The target is an HPr family phosphocarrier protein from Paenibacillus, with this sequence: MEKQFTIKNPQGIHARPAGAIMKKATEYANAQIMLEFNGRKVSAKSITGVLTLGMKAGDIITVSAEGDQAAEAIDAVGAVLETVLD

The binder is a nanobody of 119 residues, which starts out as: QVQLVESGGGLVQAGGTLKLSCAASGSISSLDEMAWYRQAPGKQRELVASITFNGITYYADSVKGRFTISKDNAENTLYLRMNSLKPEDTAVYYCKAILVRGPTLYDYWGQGTQVTVSS

Structure prediction before any mutation:
Amino acid sequence: MEKQFTIKNPQGIHARPAGAIMKKATEYANAQIMLEFNGRKVSAKSITGVLTLGMKAGDIITVSAEGDQAAEAIDAVGAVLETVLD
Amino acid sequence: QVQLVESGGGLVQAGGTLKLSCAASGSISSLDEMAWYRQAPGKQRELVASITFNGITYYADSVKGRFTISKDNAENTLYLRMNSLKPEDTAVYYCKAILVRGPTLYDYWGQGTQVTVSS
């Protein structure tokens, strides 16, 4: 199960937005939530992993999830990706 | 405030093994993530490996299969076991800890330990 989201933060996903993504993802304890960009796939629950993607404004990110509440987890994490945080 | 002190660096021949330690001044079980970074002369600091509070790991492609990150919450210590070392692994290795409180992310860095791999 997966959906695509567009990064809205003008400065991209740096430490602060990466922390917000991790916090939201960890609310879904029984879901494996992954972010995919440019052939790399990382856990949304890892701040360091999220930062390695180098996501910038306008980038299209695939959010995938498996496990409990996978659809809800995708939408929730995707909403954070499309939130402007600085 | 968390203080981090790395140890275990040194000179080793190619193919060798080293185990780095990072001792923390407080409980590491409360930290959201810990990581090892490295910086070779003239290069940018780069991620080597990371581990989350619940054990999710990430490894840079250049070290995957050779390096292992782990932590011991009882000893408040992060480890990096480095096998099959190559000259290109020569760098200063830094320990990093991340704590997220509300909207704020706190980074803590150690002073680094030198690893030199001779051919």

The site takes in one helical stretch of the target (Ala15, Arg16, Gly19, Met22, Lys23 and Thr26) and a second segment that runs from a strand (Val42, Ser43) through a loop (Lys45, Ser46) into another helix (Ile47, Thr48, Gly49, Thr52). Residues are numbered sequentially along each chain, with no antibody numbering scheme. All structures and binding effects here are computed, not measured. Each design is built on the best one so far, called the template, and compared with it.

What happens with I56V+T104Y? The nanobody's Ile56, in CDR2, rests against the target's Lys45, while Thr104, in CDR3, has no steady partner. The pair is strongly disfavored by the calculation, and the design has no reliable docked structure. Valine is one carbon shorter and may fall short of the lysine, but this design alone cannot separate the two substitutions.

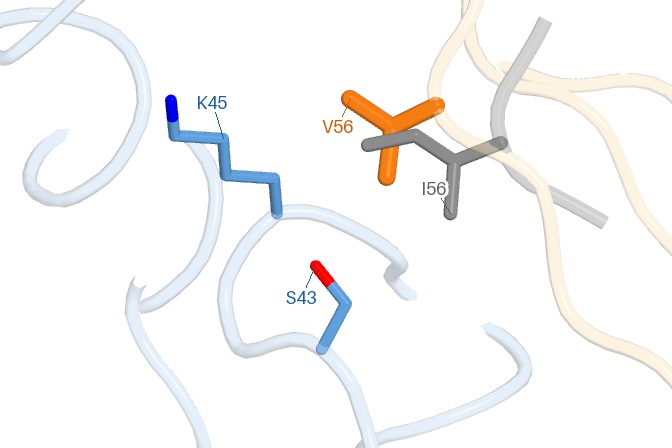
I56V beside the target's Ser43 and Lys45, with the old side chain in gray, the new one in orange and target residues in blue. The close-ups each come from a single predicted structure, whose polar contacts are dashed; some don't hold up in repeat predictions, and the text doesn't count them.

How does E33D+F53Y fare? Glu33, in CDR1, nestles against the target's Ser46 and Thr48, hydrogen bonding to both and to the backbone of Ile47 and Thr48. Phe53, in CDR2, only grazes the target's Thr26. This design is a far poorer predicted binder, and its position on the target is uncertain. Backbone NH groups at the start of a helix are good partners for a carboxylate, and the shorter aspartate may not reach them, though F53Y could also contribute.

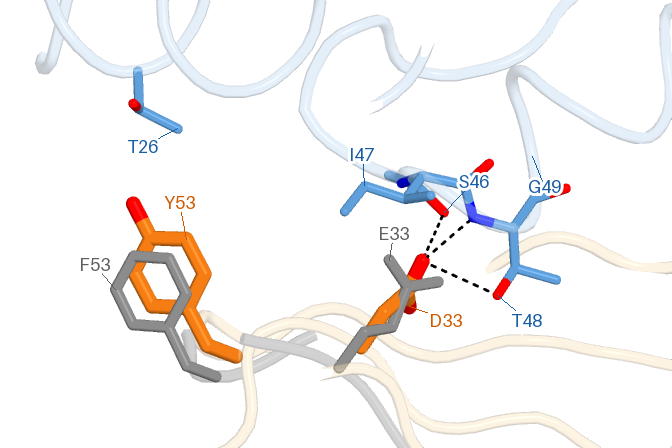
E33D+F53Y with the target's Thr26 and Ser46 through Gly49.

What about E33P on its own? Proline takes the place of the same glutamate, with its bonds to the target's Ser46, Ile47 and Thr48. The substitution is predicted to destabilize the complex severely, and no convincing binding mode emerges. A proline side chain cannot make those hydrogen bonds, and its ring may also distort CDR1.

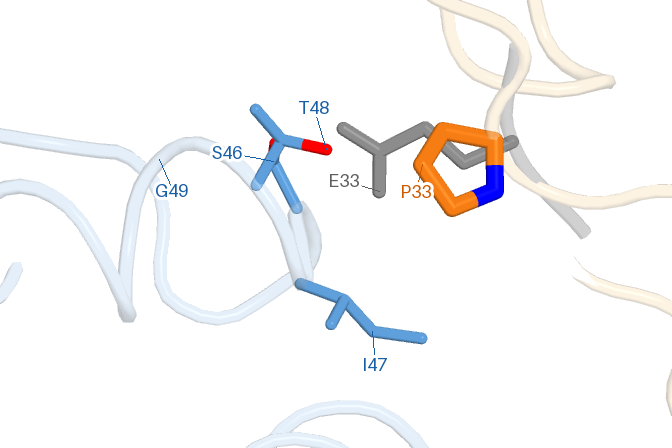
E33P laid onto the template's pose, near the target's Ser46 through Gly49.

What does I56F do? It puts an aromatic ring where isoleucine meets the target's Lys45. The design ranks far worse and cannot be placed on the target with confidence. Both side chains are hydrophobic, so the trouble is probably size or shape.

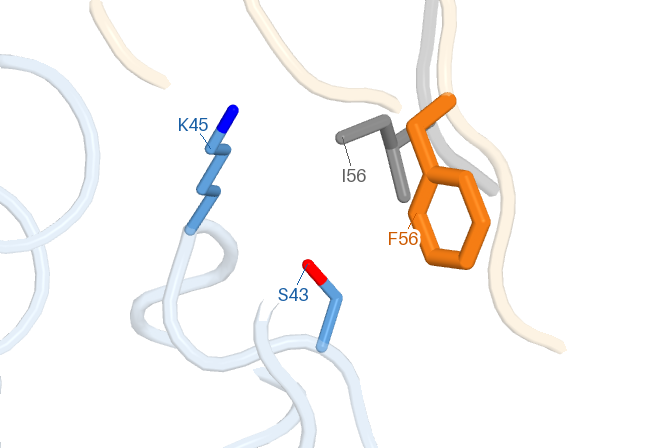
I56F laid onto the template's pose, near the target's Ser43 and Lys45.

How does Y58L compare? Tyr58, in CDR2, lies against the target's Thr52. Leucine here is favored by the calculation, and this design becomes the template. Leu58 contacts the target's Thr48 instead, and in later models it sits against Val42. A compact aliphatic side chain plausibly fits among these small, branched residues more easily than a phenol ring does.

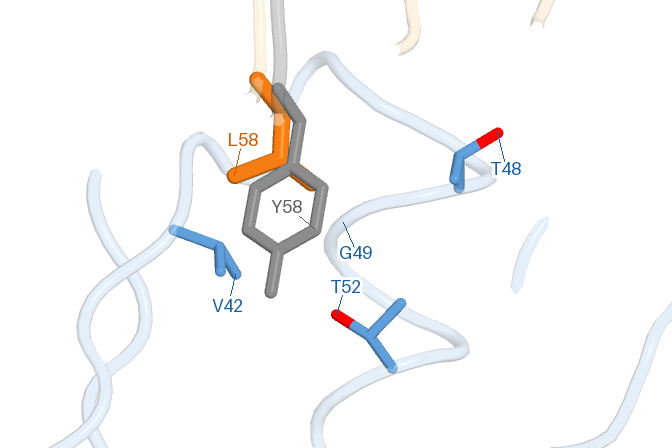
Y58L with the target's Val42, Thr48, Gly49 and Thr52.

Does Y106T make a difference? Tyr106, in CDR3, makes no lasting contact with the target. The ranking is essentially unchanged, so the template stays. Threonine finds no partner either, as fits a position outside the interface.

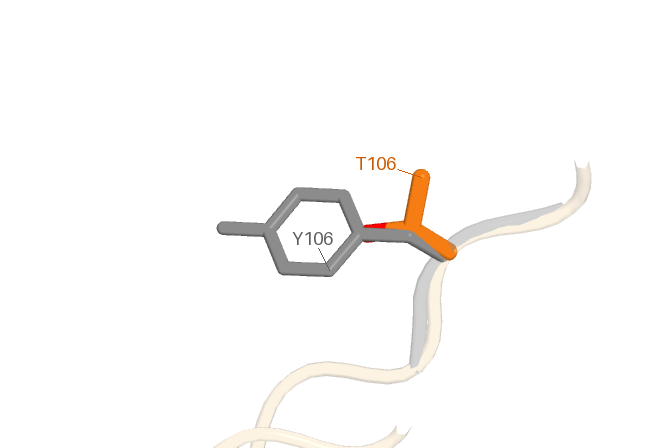
Y106T, with no target residue close enough to be drawn.

What comes of P103E? Pro103, in CDR3, just brushes the target's Arg16. The design is predicted to bind about as tightly as the template and is not kept. Glu103 does lie against Arg16 and forms a salt bridge with it. An exposed ion pair often gains little over the same charges in water, which may be why the new contact brings no advantage.

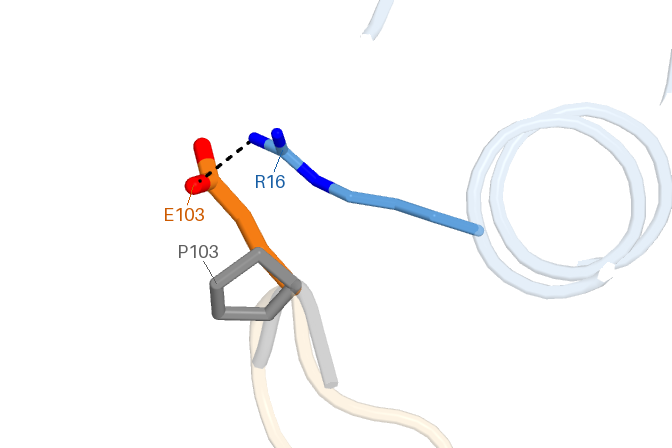
P103E next to the target's Arg16.

And D32N? In the template, Asp32 of CDR1 touches the target's Met22 and forms a salt bridge with Lys23. The neutral amide is predicted to stabilize the complex, and the substitution is carried forward. Asn32 only skims the target's Met22 and Ile47. Meanwhile Lys23 loses its contact with the nanobody's Val100 and gains a hydrogen bond to the backbone of Gly102. That new bond may help, as may removing a charge from beside two hydrophobic residues.

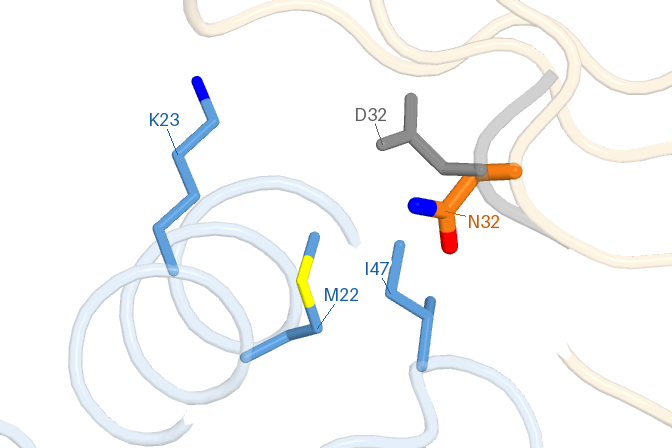
D32N with the target's Met22, Lys23 and Ile47.

What does T104Y do by itself? Thr104 has no consistent contact with the target to give up. The calculation is indifferent to the change, and the template stands. Tyr104 makes only glancing contact with the target's Arg16. This points to I56V as the likelier problem in the first design, although the template has changed since then.

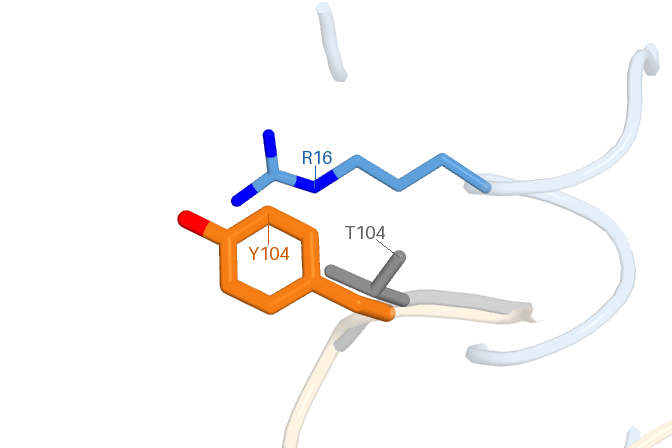
T104Y next to the target's Arg16.

How does N32Y+Y106T turn out? Asn32 is in light contact with the target's Met22 and Ile47, and Tyr106 is away from the interface. The design is a better predicted binder, and both substitutions enter the template. Tyr32 packs against Met22 and Ile47 and hydrogen bonds to the backbone of the target's Lys45, while the nanobody's Val100 gains contact with Met22. Thr106 still has no partner and made no difference alone, so the tyrosine probably accounts for the gain. Its ring can cover a hydrophobic patch while its hydroxyl reaches a polar group beyond.

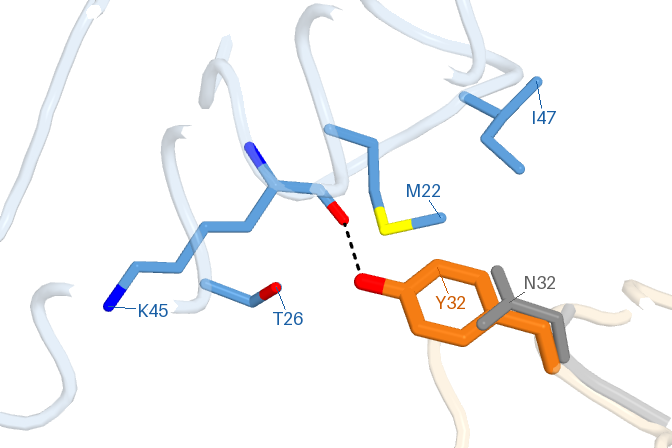
N32Y with the target's Met22, Thr26, Lys45 and Ile47.

What is the effect of I56S? A small polar side chain replaces the isoleucine that leans on the target's Lys45. The design is predicted to bind much more weakly. Ser56 keeps no steady contact with the target. Lysine has a long hydrocarbon stem beneath its charged tip, and serine likely offers too little nonpolar surface to cover it.

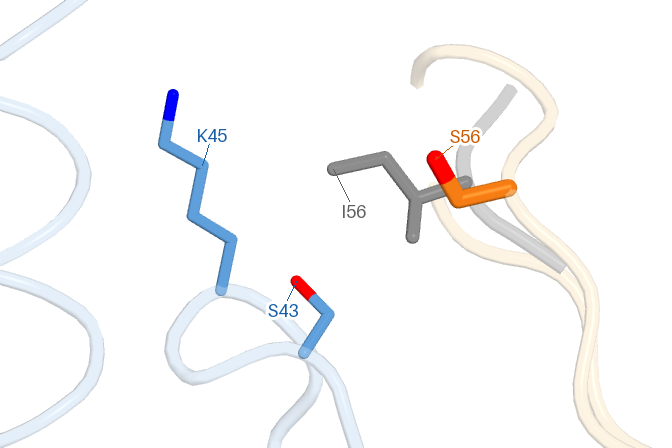
I56S near the target's Ser43 and Lys45.

Does I56D behave differently? This time the isoleucine beside the target's Lys45 gives way to an opposite charge. The calculation strongly disfavors it too. Asp56 hydrogen bonds to the target's Ser43 and forms no salt bridge with the lysine, while the nanobody's Tyr32 picks up a contact with Thr26. Apparently neither makes up for the lost hydrophobic packing.

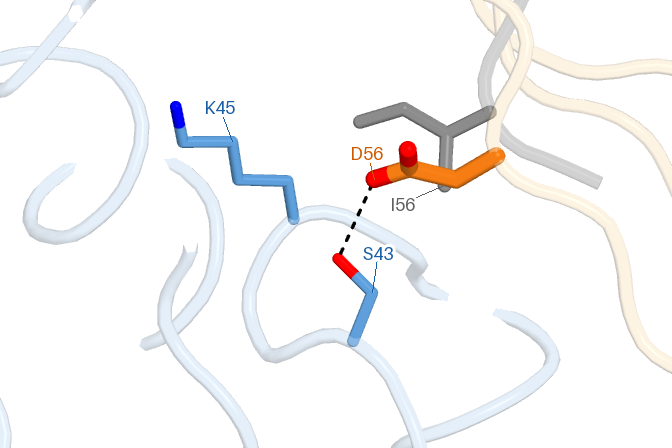
I56D near the target's Ser43 and Lys45.

Where does Y32K land? Tyr32 covers the target's Met22 and Ile47 and bonds to the Lys45 backbone. With lysine in its place, the design ranks worse. Lys32 holds no stable contact, and its neighbors are affected too. Glu33 gains contact with the target's Ile47 but loses its hydrogen bond to Ser46 and its packing against Thr48, and Leu58 leaves the target's Val42. The ring may therefore help seat the rest of the interface.

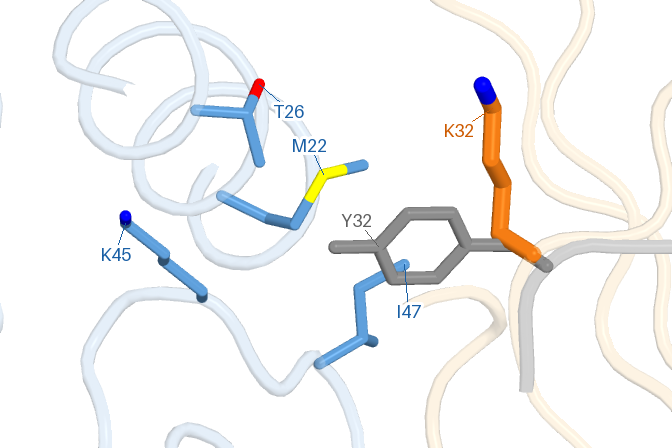
Y32K with the target's Met22, Thr26, Lys45 and Ile47.

What follows from S50V? Ser50, in CDR2, sits against the target's Thr48. Valine is predicted to destabilize the complex greatly. It still touches Thr48, so the contacts do not explain the result. One possibility is that a branched side chain crowds this spot, where the nanobody's Glu33 and framework Leu47 meet the same threonine.

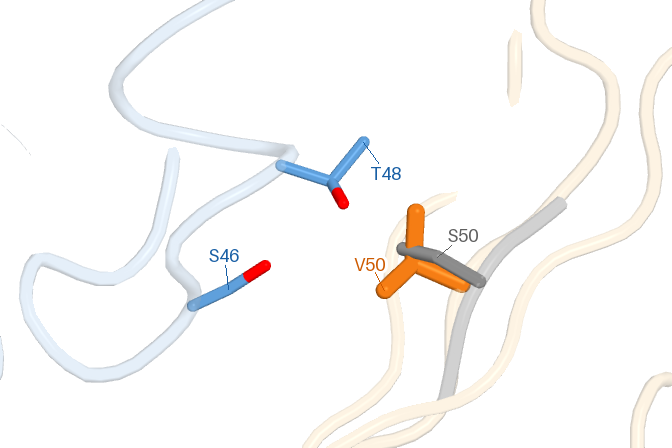
S50V with the target's Ser46 and Thr48.

How about E33L? Leucine is roughly the size of the glutamate that bonds to the target's Ser46, Ile47 and Thr48, but it is nonpolar. The result is a much poorer predicted binder, with no dependable structure for the complex. Taken with the proline and aspartate designs, this suggests that the position needs both hydrogen bond acceptors and the length to deliver them.

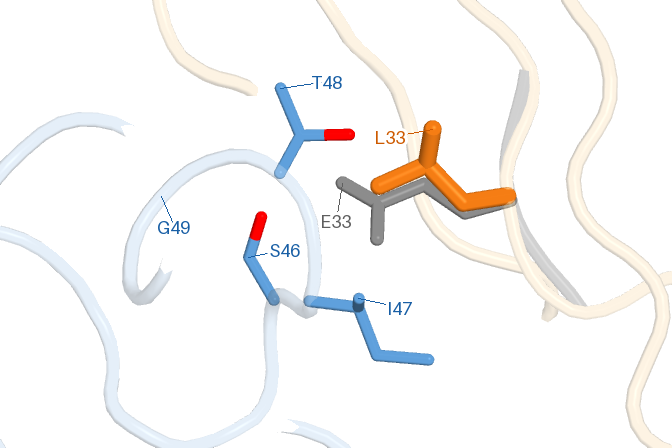
E33L laid onto the template's pose, near the target's Ser46 through Gly49.

What does I56R+I98T bring? Ile56 contacts the target's Lys45, and Ile98, in CDR3, contacts the target's Ile47. The combination ranks far below the template, and the model settles on no clear binding mode. Arginine would put a positive charge beside the lysine, and threonine would shrink a hydrophobic contact. Either could be responsible.

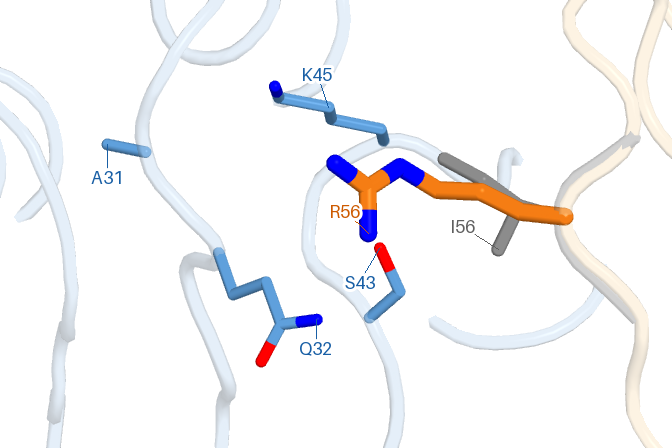
I56R laid onto the template's pose, with the target's Ala31, Gln32, Ser43 and Lys45.

What happens with Y32Q? An uncharged, flexible side chain replaces the ring that spans the target's Met22, Ile47 and Lys45 backbone. The design is predicted to bind more weakly. Gln32 keeps only the Met22 contact, and the nanobody's Glu33 and Leu58 show the same changes as with lysine. The shared pattern suggests that losing the tyrosine matters more than the charge of its replacement.

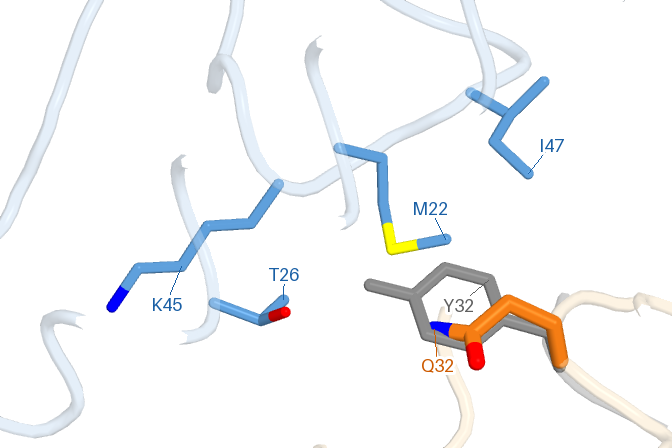
Y32Q with the target's Met22, Thr26, Lys45 and Ile47.

How does Y32S+L105D fare? Tyr32 covers the target's Met22 and Ile47, and Leu105, in CDR3, lies across the target's Ala15, Gly19 and Ile47. The pair is heavily disfavored by the calculation, with no trustworthy docked arrangement. Both substitutions strip nonpolar surface from around Ile47, and aspartate adds a charge there, but their separate costs are unknown.

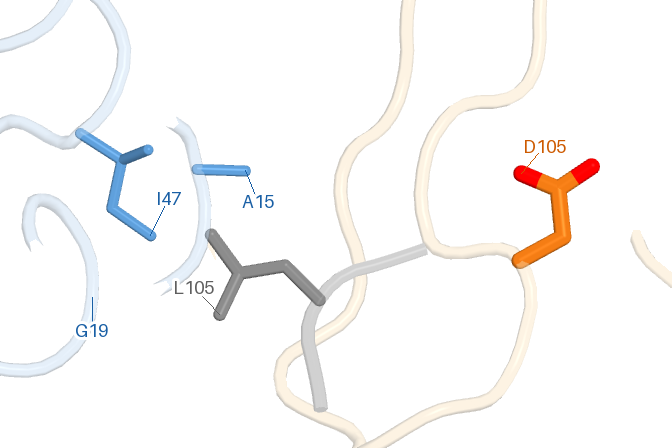
L105D laid onto the template's pose, with the target's Ala15, Gly19 and Ile47.

The best design overall is the template produced by N32Y+Y106T, which differs from the start by D32Y+Y58L+Y106T. It is a far better predicted binder than the starting nanobody, and its interface is modelled with confidence. Its sequence is: QVQLVESGGGLVQAGGTLKLSCAASGSISSLYEMAWYRQAPGKQRELVASITFNGITLYADSVKGRFTISKDNAENTLYLRMNSLKPEDTAVYYCKAILVRGPTLTDYWGQGTQVTVSS

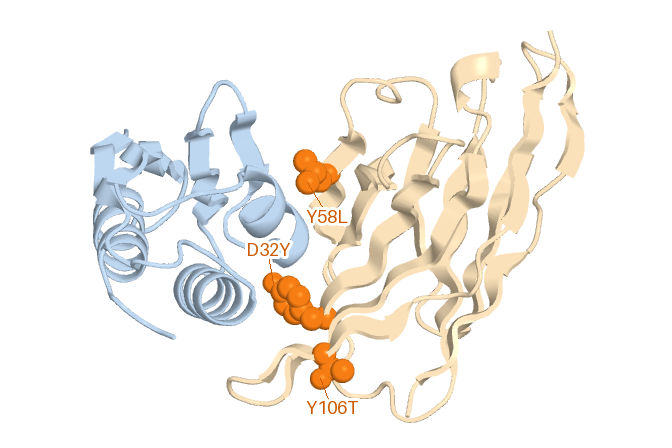
The final complex, with the target in pale blue, the nanobody in pale orange and the side chains that differ from the start as orange spheres.

For this target, the predictions favor a polar anchor flanked by close-fitting hydrophobic contacts. The anchor is the nanobody's Glu33, hydrogen bonded where the target's Ser46 leads into the helix at Ile47 and Thr48. Around it, the nanobody's Leu47 and small Ser50 meet Thr48, and its Thr52 meets Ser46. Tyrosine is preferred at position 32, covering the target's Met22 and Ile47 and bonding to the Lys45 backbone. CDR2 is best served by isoleucine at 56, against the target's Lys45, and leucine at 58, near Val42. In CDR3, Ile98, Val100 and Leu105 supply nonpolar cover for the target's Ala15, Gly19, Met22 and Ile47, and the Gly102 backbone bonds to Lys23, though none of these four was varied alone.

The calculations argue against replacing Glu33, putting valine at 50, trading Tyr32 for a flexible polar or charged residue, or making position 56 smaller, bulkier or charged. The substitutions tried at 103, 104 and 106 change little on their own, even when one adds a salt bridge to the target's Arg16.